Changing a nanobody against a DUF2007 protein

The target is a DUF2007 domain-containing protein from Bacteroidota.

Target sequence: MEGWVCVYTSIQLHKVEMIRGILDENGITAIVVNKQDSVYLIGEIELFVSYDDAFNANQIINSNEKSE

Starting nanobody, numbered sequentially along its chain: QVQLQESGGGLVQAGGSLRLSCTTSGFSFNPYIMSWFRQAPGEEREFVGAIGWRYGATDYADSVEGRFTISRDNAKNTFYLQMNSLKTEDTAVYYCARANPRRVRIYNEDNYDVWGQGTQVTVSS

The two are predicted to dock like this:
Amino acid sequence: MEGWVCVYTSIQLHKVEMIRGILDENGITAIVVNKQDSVYLIGEIELFVSYDDAFNANQIINSNEKSE
Amino acid sequence: QVQLQESGGGLVQAGGSLRLSCTTSGFSFNPYIMSWFRQAPGEEREFVGAIGWRYGATDYADSVEGRFTISRDNAKNTFYLQMNSLKTEDTAVYYCARANPRRVRIYNEDNYDVWGQGTQVTVSS
Repeated sequence: MEGWVCVYTSIQLHKVEMIRGILDENGITAIVVNKQDSVYLIGEIELFVSYDDAFNANQIINSNEKSE
Repeated sequence: QVQLQESGGGLVQAGGSLRLSCTTSGFSFNPYIMSWFRQAPGEEREFVGAIGWRYGATDYADSVEGRFTISRDNAKNTFYLQMNSLKTEDTAVYYCARANPRRVRIYNEDNYDVWGQGTQVTVSS
């Protein structure tokens, strides 16, 4: 996607949607792209943000993964 | 060819300061996030800090927060790691790296596509 970059992936949709929700709470619009192969269910679900938000999104995601 | 070259490493006493430089060639800093990592003997390579491209935002590992500062000089194609209040545990080979522009996971070394050769920093007690 032009101007958008992947900042998070998971094989589990609910994890991706949780991160999208956290980013949304912080004013960052994120788009979920499900690239899992429909035949073999192989691949990851990707979360994209605008290029300008990538650094901030990373900080937010990292803080969440530390499980404060 | 895309290249990164670190310089400025050396021996310094605890409490001292060093400034590392990473000179880049073959690409523009826009749009890349650039980072420093370090590796002590027998340890995994660890994140030190990163600088964003558009606003110059920075973030640092907890172990260096408040002591290390990353800055960038776009005209010289160079970014820097200013290291103050050095401790013996800061002894490591320091690497500069360029993030993959399509997958931006700034804390994970696996998401960096270009690396320098490293520069040794040794902090004596």

All structures here, and all verdicts on whether a change helps, harms or preserves binding, are computed rather than measured.

Round 1. What do two conservative changes in the binder's CDR3, R103K and Y107F, do to the starting design?

Result: The modelled interaction gets much weaker. Beforehand, binder Arg103 rests against target Cys6, and binder Tyr107 against target Asn58 and Asn62. The variant cannot be placed reliably, so its contacts are unknown. Tyrosine's hydroxyl may suit those polar neighbours, or lysine may be a poor substitute for arginine's broad, flat tip.

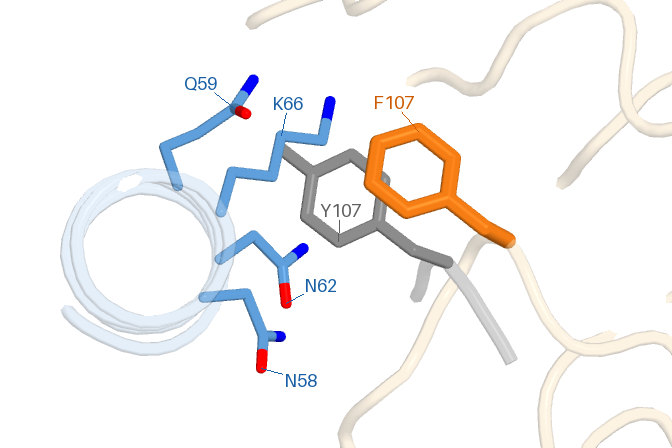
Y107F near target Asn58, Gln59, Asn62 and Lys66, with the old side chain gray, the new one orange and target residues blue. These views use one predicted model apiece and draw its polar contacts as dashes; some don't hold up in repeat predictions, and the text doesn't count them.

Round 2. How does the starting design fare with P31I in CDR1 and Y107G in CDR3?

Result: It is predicted to bind far more weakly, and no trustworthy complex emerges. Binder Pro31 originally lies against target Tyr51. Glycine at binder position 107 removes the ring that covers target Asn58 and Asn62, a plausible cost, although the bulkier Ile31 could contribute.

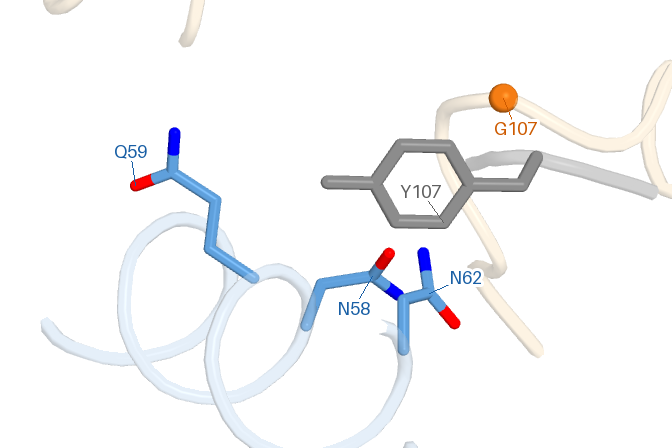
Y107G beside target Asn58, Gln59 and Asn62.

Round 3. What about A57N in CDR2 with P101Y in CDR3?

Result: Predicted binding is about the same, and the start remains the running best. Binder Asn57 keeps alanine's contact with target Phe55 and adds a hydrogen bond to target Asn56. Binder Pro101 grazes target Val5 and Tyr51, whereas tyrosine grazes only Val5. Binder Ile33 and Val104 also gain contacts with Tyr51, yet these additions bring no net benefit.

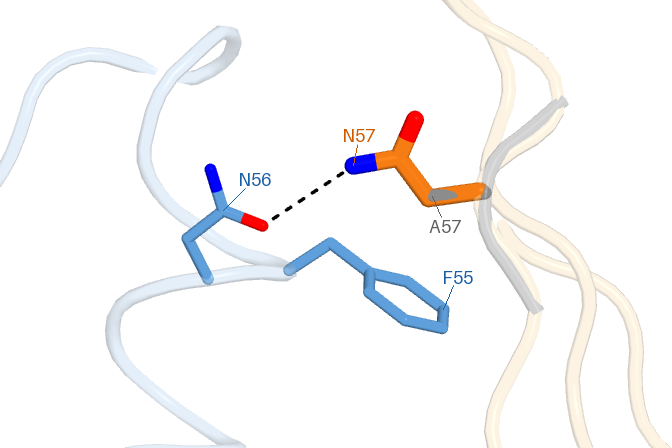
A57N beside target Phe55 and Asn56.

Round 4. What follows from W53P in CDR2 and R105D in CDR3?

Result: A much weaker modelled interaction, with no dependable placement of the binder. Its original Trp53 only brushes target Tyr51. Binder Arg105 does more, leaning on target Val7, hydrogen bonding to that residue's backbone and forming a salt bridge with target Glu65. A short, negative aspartate probably cannot reach as far and may repel Glu65.

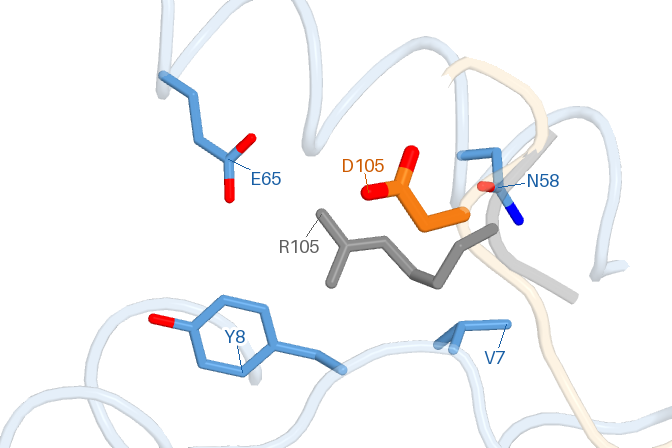
R105D, overlaid on the earlier design's pose, with target Val7, Tyr8, Asn58 and Glu65.

Round 5. What happens when W53P is paired with A57N, both in CDR2?

Result: The modelled interaction gets stronger, and both changes enter the running best. Binder Asn57 again touches target Phe55 and hydrogen bonds to target Asn56, which alanine's methyl group cannot do. Binder Pro53 skims target Tyr51 as tryptophan did, while binder Pro31 eases away from that ring. Neither change is tested alone, so credit goes to the pair, but tolerance of Pro53 points to R105D as the likelier problem in round 4.

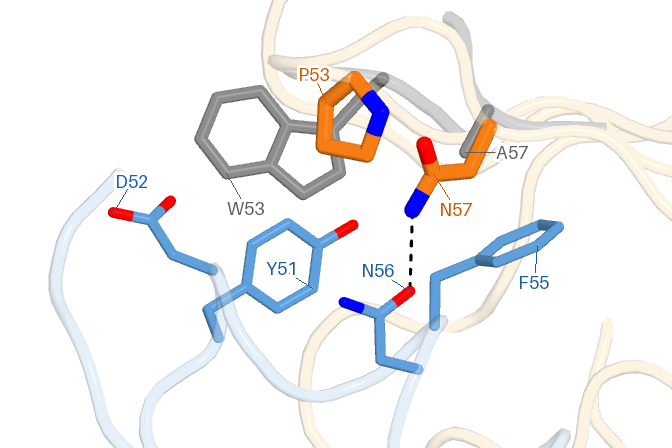
A57N and W53P with target Tyr51, Asp52, Phe55 and Asn56.

Round 6. How does this running best respond to D59M in CDR2 and Y107Q in CDR3?

Result: The variant is predicted to bind more weakly. Binder Met59 sits against target Phe55 and Gln59, as aspartate does. Binder Gln107 makes a hydrogen bond to target Asn62 but gives up tyrosine's packing against both Asn58 and Asn62. The bond may not repay the lost ring, though removing the charge at binder position 59 could also matter.

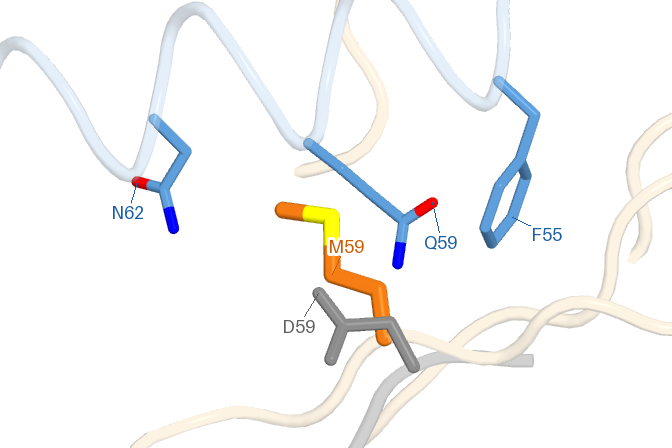
D59M beside target Phe55, Gln59 and Asn62.

Round 7. Where do Y55S in CDR2 and D110R in CDR3 take the design?

Result: To tighter predicted binding, and both are carried forward. Neither binder position holds a consistent contact with the target, before or after. One change removes an aromatic ring and the other reverses a charge, but the contacts do not explain the gain.

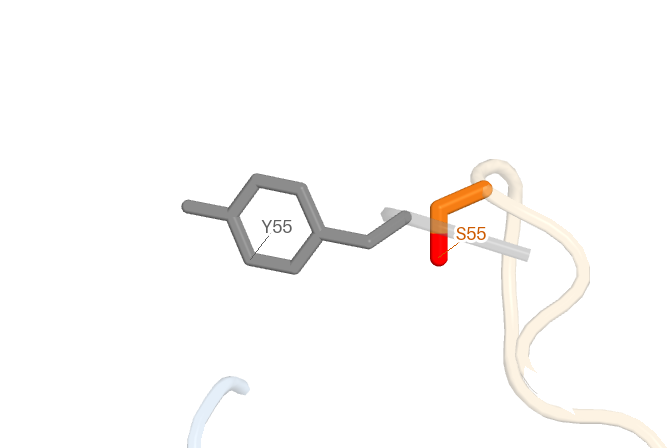
Y55S, with no target residue near enough to draw.

Round 8. What is the effect of P31A in CDR1 with N111F in CDR3?

Result: The modelled interaction gets much stronger, making this the running best. Where binder Pro31 only grazes target Tyr51, Ala31 hydrogen bonds to it through the backbone, while binder Pro53 loses its contact with that ring. Neither asparagine nor phenylalanine at binder position 111 engages the target steadily. The new bond is the visible gain, but that does not establish it as the cause.

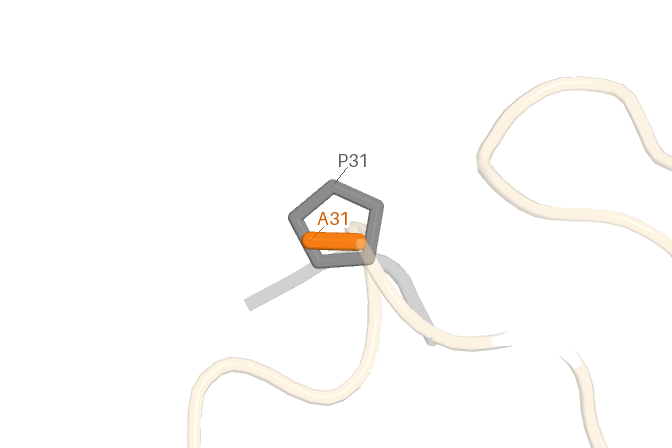
P31A, with no target residue close enough to be shown.

Round 9. What comes of changing two CDR3 neighbours, I106L and Y107P?

Result: Predicted binding weakens sharply, and the variant has no convincing position on the target. In the running best, Ile106 nestles against target Phe55 and Asn58 and bonds to Asn58 through its backbone, while binder Tyr107 covers target Asn58 and Asn62. Proline removes the ring and restricts the backbone, and leucine branches differently from isoleucine. Either could spoil the fit to the target helix.

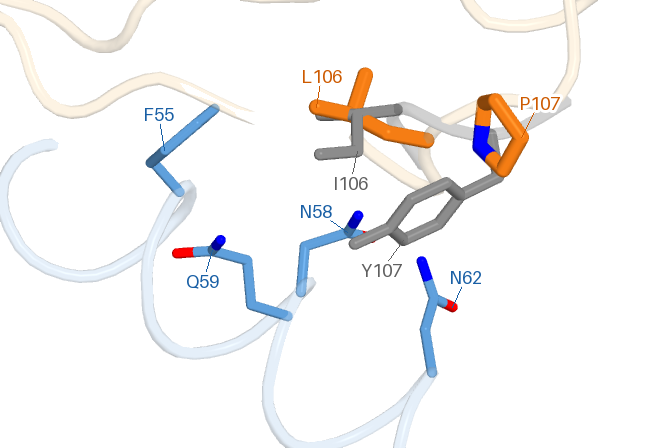
I106L and Y107P with target Phe55, Asn58, Gln59 and Asn62.

Round 10. What if A31P returns proline to CDR1, alongside R110K in CDR3?

Result: The modelled interaction is essentially unchanged, so the running best stays. Binder Pro31 now makes the backbone hydrogen bond to target Tyr51 too, and binder Pro53 regains contact with the ring. Binder Lys110, like arginine, is positive and has no lasting target partner. Alanine thus looks dispensable, which suggests, without isolating it, that N111F matters in round 8.

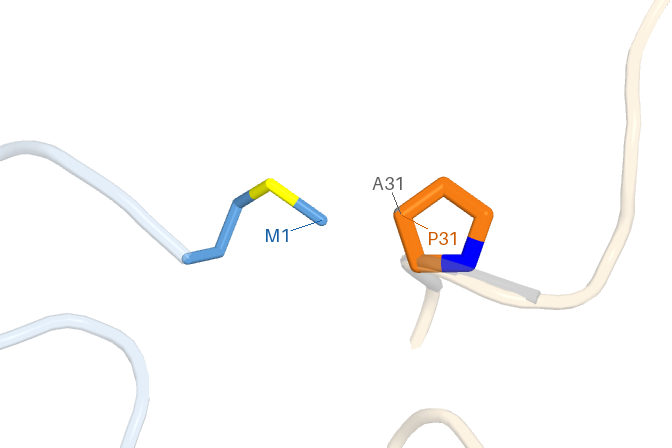
A31P with target Met1.

Round 11. How do I33Y in CDR1 and R103K in CDR3 compare with the running best?

Result: The pair is predicted to bind more weakly. Binder Ile33 touches only target Phe55, whereas Tyr33 spreads over target Tyr51, Ala54 and Phe55 and hydrogen bonds to the backbones of Tyr51 and Phe55. Meanwhile, binder Arg103 lies against target Cys6 and by now forms a salt bridge with target Glu46, but lysine scarcely reaches either. That loss may outweigh tyrosine's new contacts, or the larger ring may carry its own cost.

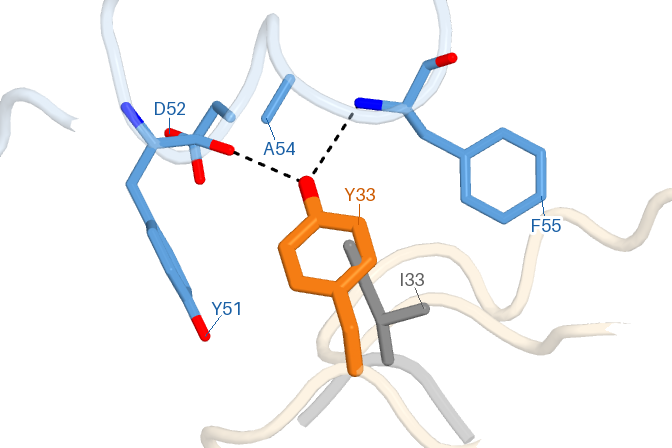
I33Y among target Tyr51, Asp52, Ala54 and Phe55.

Round 12. What happens when R103V and R105A replace two CDR3 arginines?

Result: The modelled interaction gets weaker. Binder Val103 still meets target Cys6 but cannot form the salt bridge to target Glu46. Binder Ala105 loses arginine's contact with target Val7 and merely brushes target Asn58. Although binder Val104 gains contact with target Tyr51, the target's strands appear to prefer long, positive side chains here.

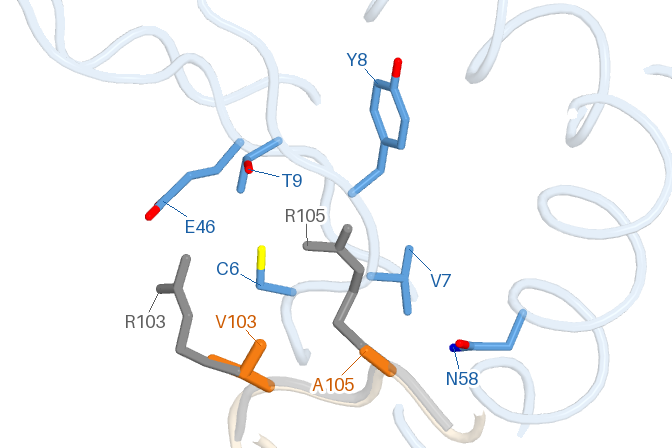
R103V and R105A with target Cys6, Val7, Tyr8, Thr9, Glu46 and Asn58.

Round 13. What should we expect from N57M in CDR2 and I106N in CDR3?

Result: Far weaker predicted binding, without a reliable bound structure. Binder Asn57 and Ile106 both touch target Phe55 in the running best. Methionine is unlikely to replace Asn57's hydrogen bond to target Asn56, and binder Asn106 would bring a polar amide to the Phe55 ring in place of a hydrocarbon. Both may contribute.

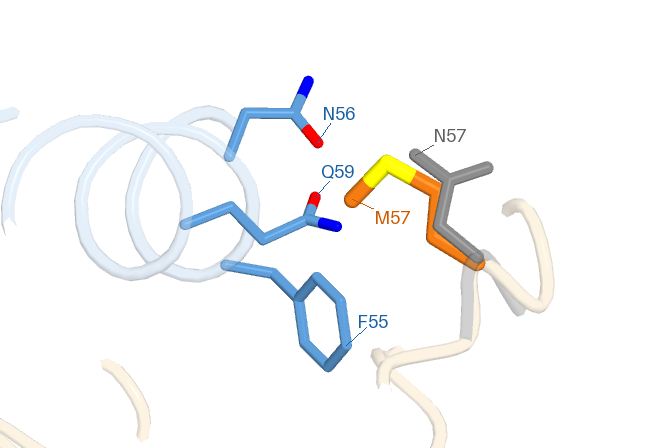
N57M, superimposed on the earlier design's pose, with target Phe55, Asn56 and Gln59.

Round 14. How does the design take Y32H in CDR1 and V104N in CDR3?

Result: It is predicted to bind more weakly. Binder His32 loses tyrosine's light touch on target Tyr51. Binder Asn104 keeps the backbone pairing with target Cys6 and still hydrogen bonds to target Asn58, but valine's packing against target Val5 and Ala54 disappears. That small nonpolar patch probably suits valine better, and a regained salt bridge from binder Arg105 to target Glu65 does not make up the difference.

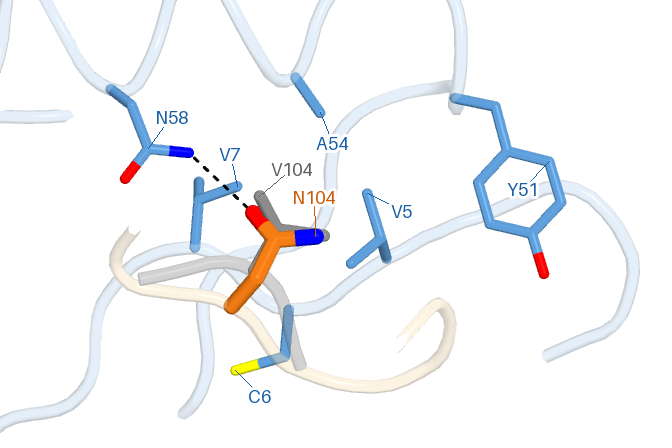
V104N among target Val5, Cys6, Val7, Tyr51, Ala54 and Asn58.

Round 15. What do the adjacent CDR2 changes T58L and D59T bring?

Result: A large drop in predicted binding, with the binder's placement left uncertain. Its Thr58 only skims target Phe55 and Gln59, while its Asp59 presses against both. Round 6 also replaces Asp59 and loses ground, hinting that aspartate is preferred, but each case involves a second change.

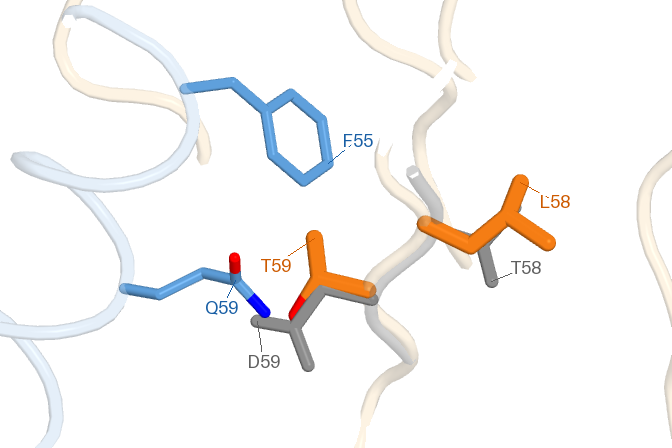
D59T and T58L, laid over the earlier design's pose, with target Phe55 and Gln59.

Round 16. What about two methionines, Y32M in CDR1 and P101M in CDR3?

Result: Predicted binding holds roughly level, and neither is kept. Binder Met32 grazes target Tyr51 much as tyrosine does. Binder Met101 settles against Tyr51, which proline only brushes, and binder Ile33 gains contact there too. Binder Arg103, however, stops packing against target Cys6, so gains and losses may cancel.

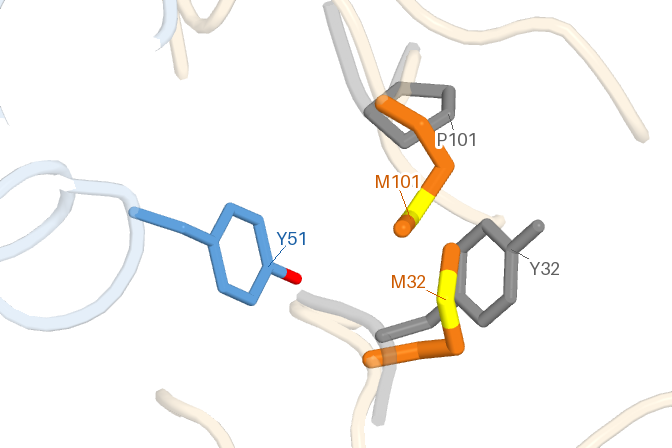
P101M and Y32M beside target Tyr51.

The overall best is the design from round 8. It carries P31A, W53P, Y55S, A57N, D110R and N111F, and is predicted to bind far more tightly than the start, with a confidently modelled interface.

Final sequence: QVQLQESGGGLVQAGGSLRLSCTTSGFSFNAYIMSWFRQAPGEEREFVGAIGPRSGNTDYADSVEGRFTISRDNAKNTFYLQMNSLKTEDTAVYYCARANPRRVRIYNERFYDVWGQGTQVTVSS

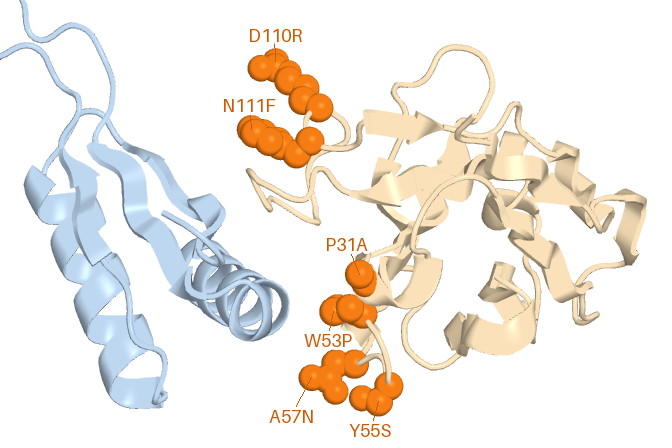
The whole final complex, with the target pale blue, the binder pale orange and side chains that differ from the start as orange spheres.

What, then, does this target want from a binder? The predictions favor a CDR3 that spans its strand and helix. Binder Arg102 and Val104 pair backbone to backbone with target Cys6, and the small, nonpolar Val104 side chain fits against target Val5 and Ala54. Arginines at binder positions 103 and 105 reach target Glu46 and Val7 respectively. The binder's hydrophobic Ile106 and aromatic Tyr107 together cover target Phe55, Asn58 and Asn62.

Around target Phe55, the favored binder offers nonpolar Ile33 and Ala50, plus short, polar Asn57 and Asp59, which also meet target Asn56 and Gln59. Its Arg54 and framework Asp62 complement the charges of target Asp52 and Lys66, and its backbone at position 31 bonds to target Tyr51. Binder Pro53, Ser55, Arg110 and Phe111 belong to favored pairs of changes, though contacts do not show why.

The predictions argue against replacing binder Tyr107 or Asp59, putting polar side chains at 104 or 106, and shortening or reversing the charge of the arginines at 103 and 105, with the caution that each lesson rests on paired changes. Extra contacts near target Tyr51 do not by themselves promise tighter predicted binding.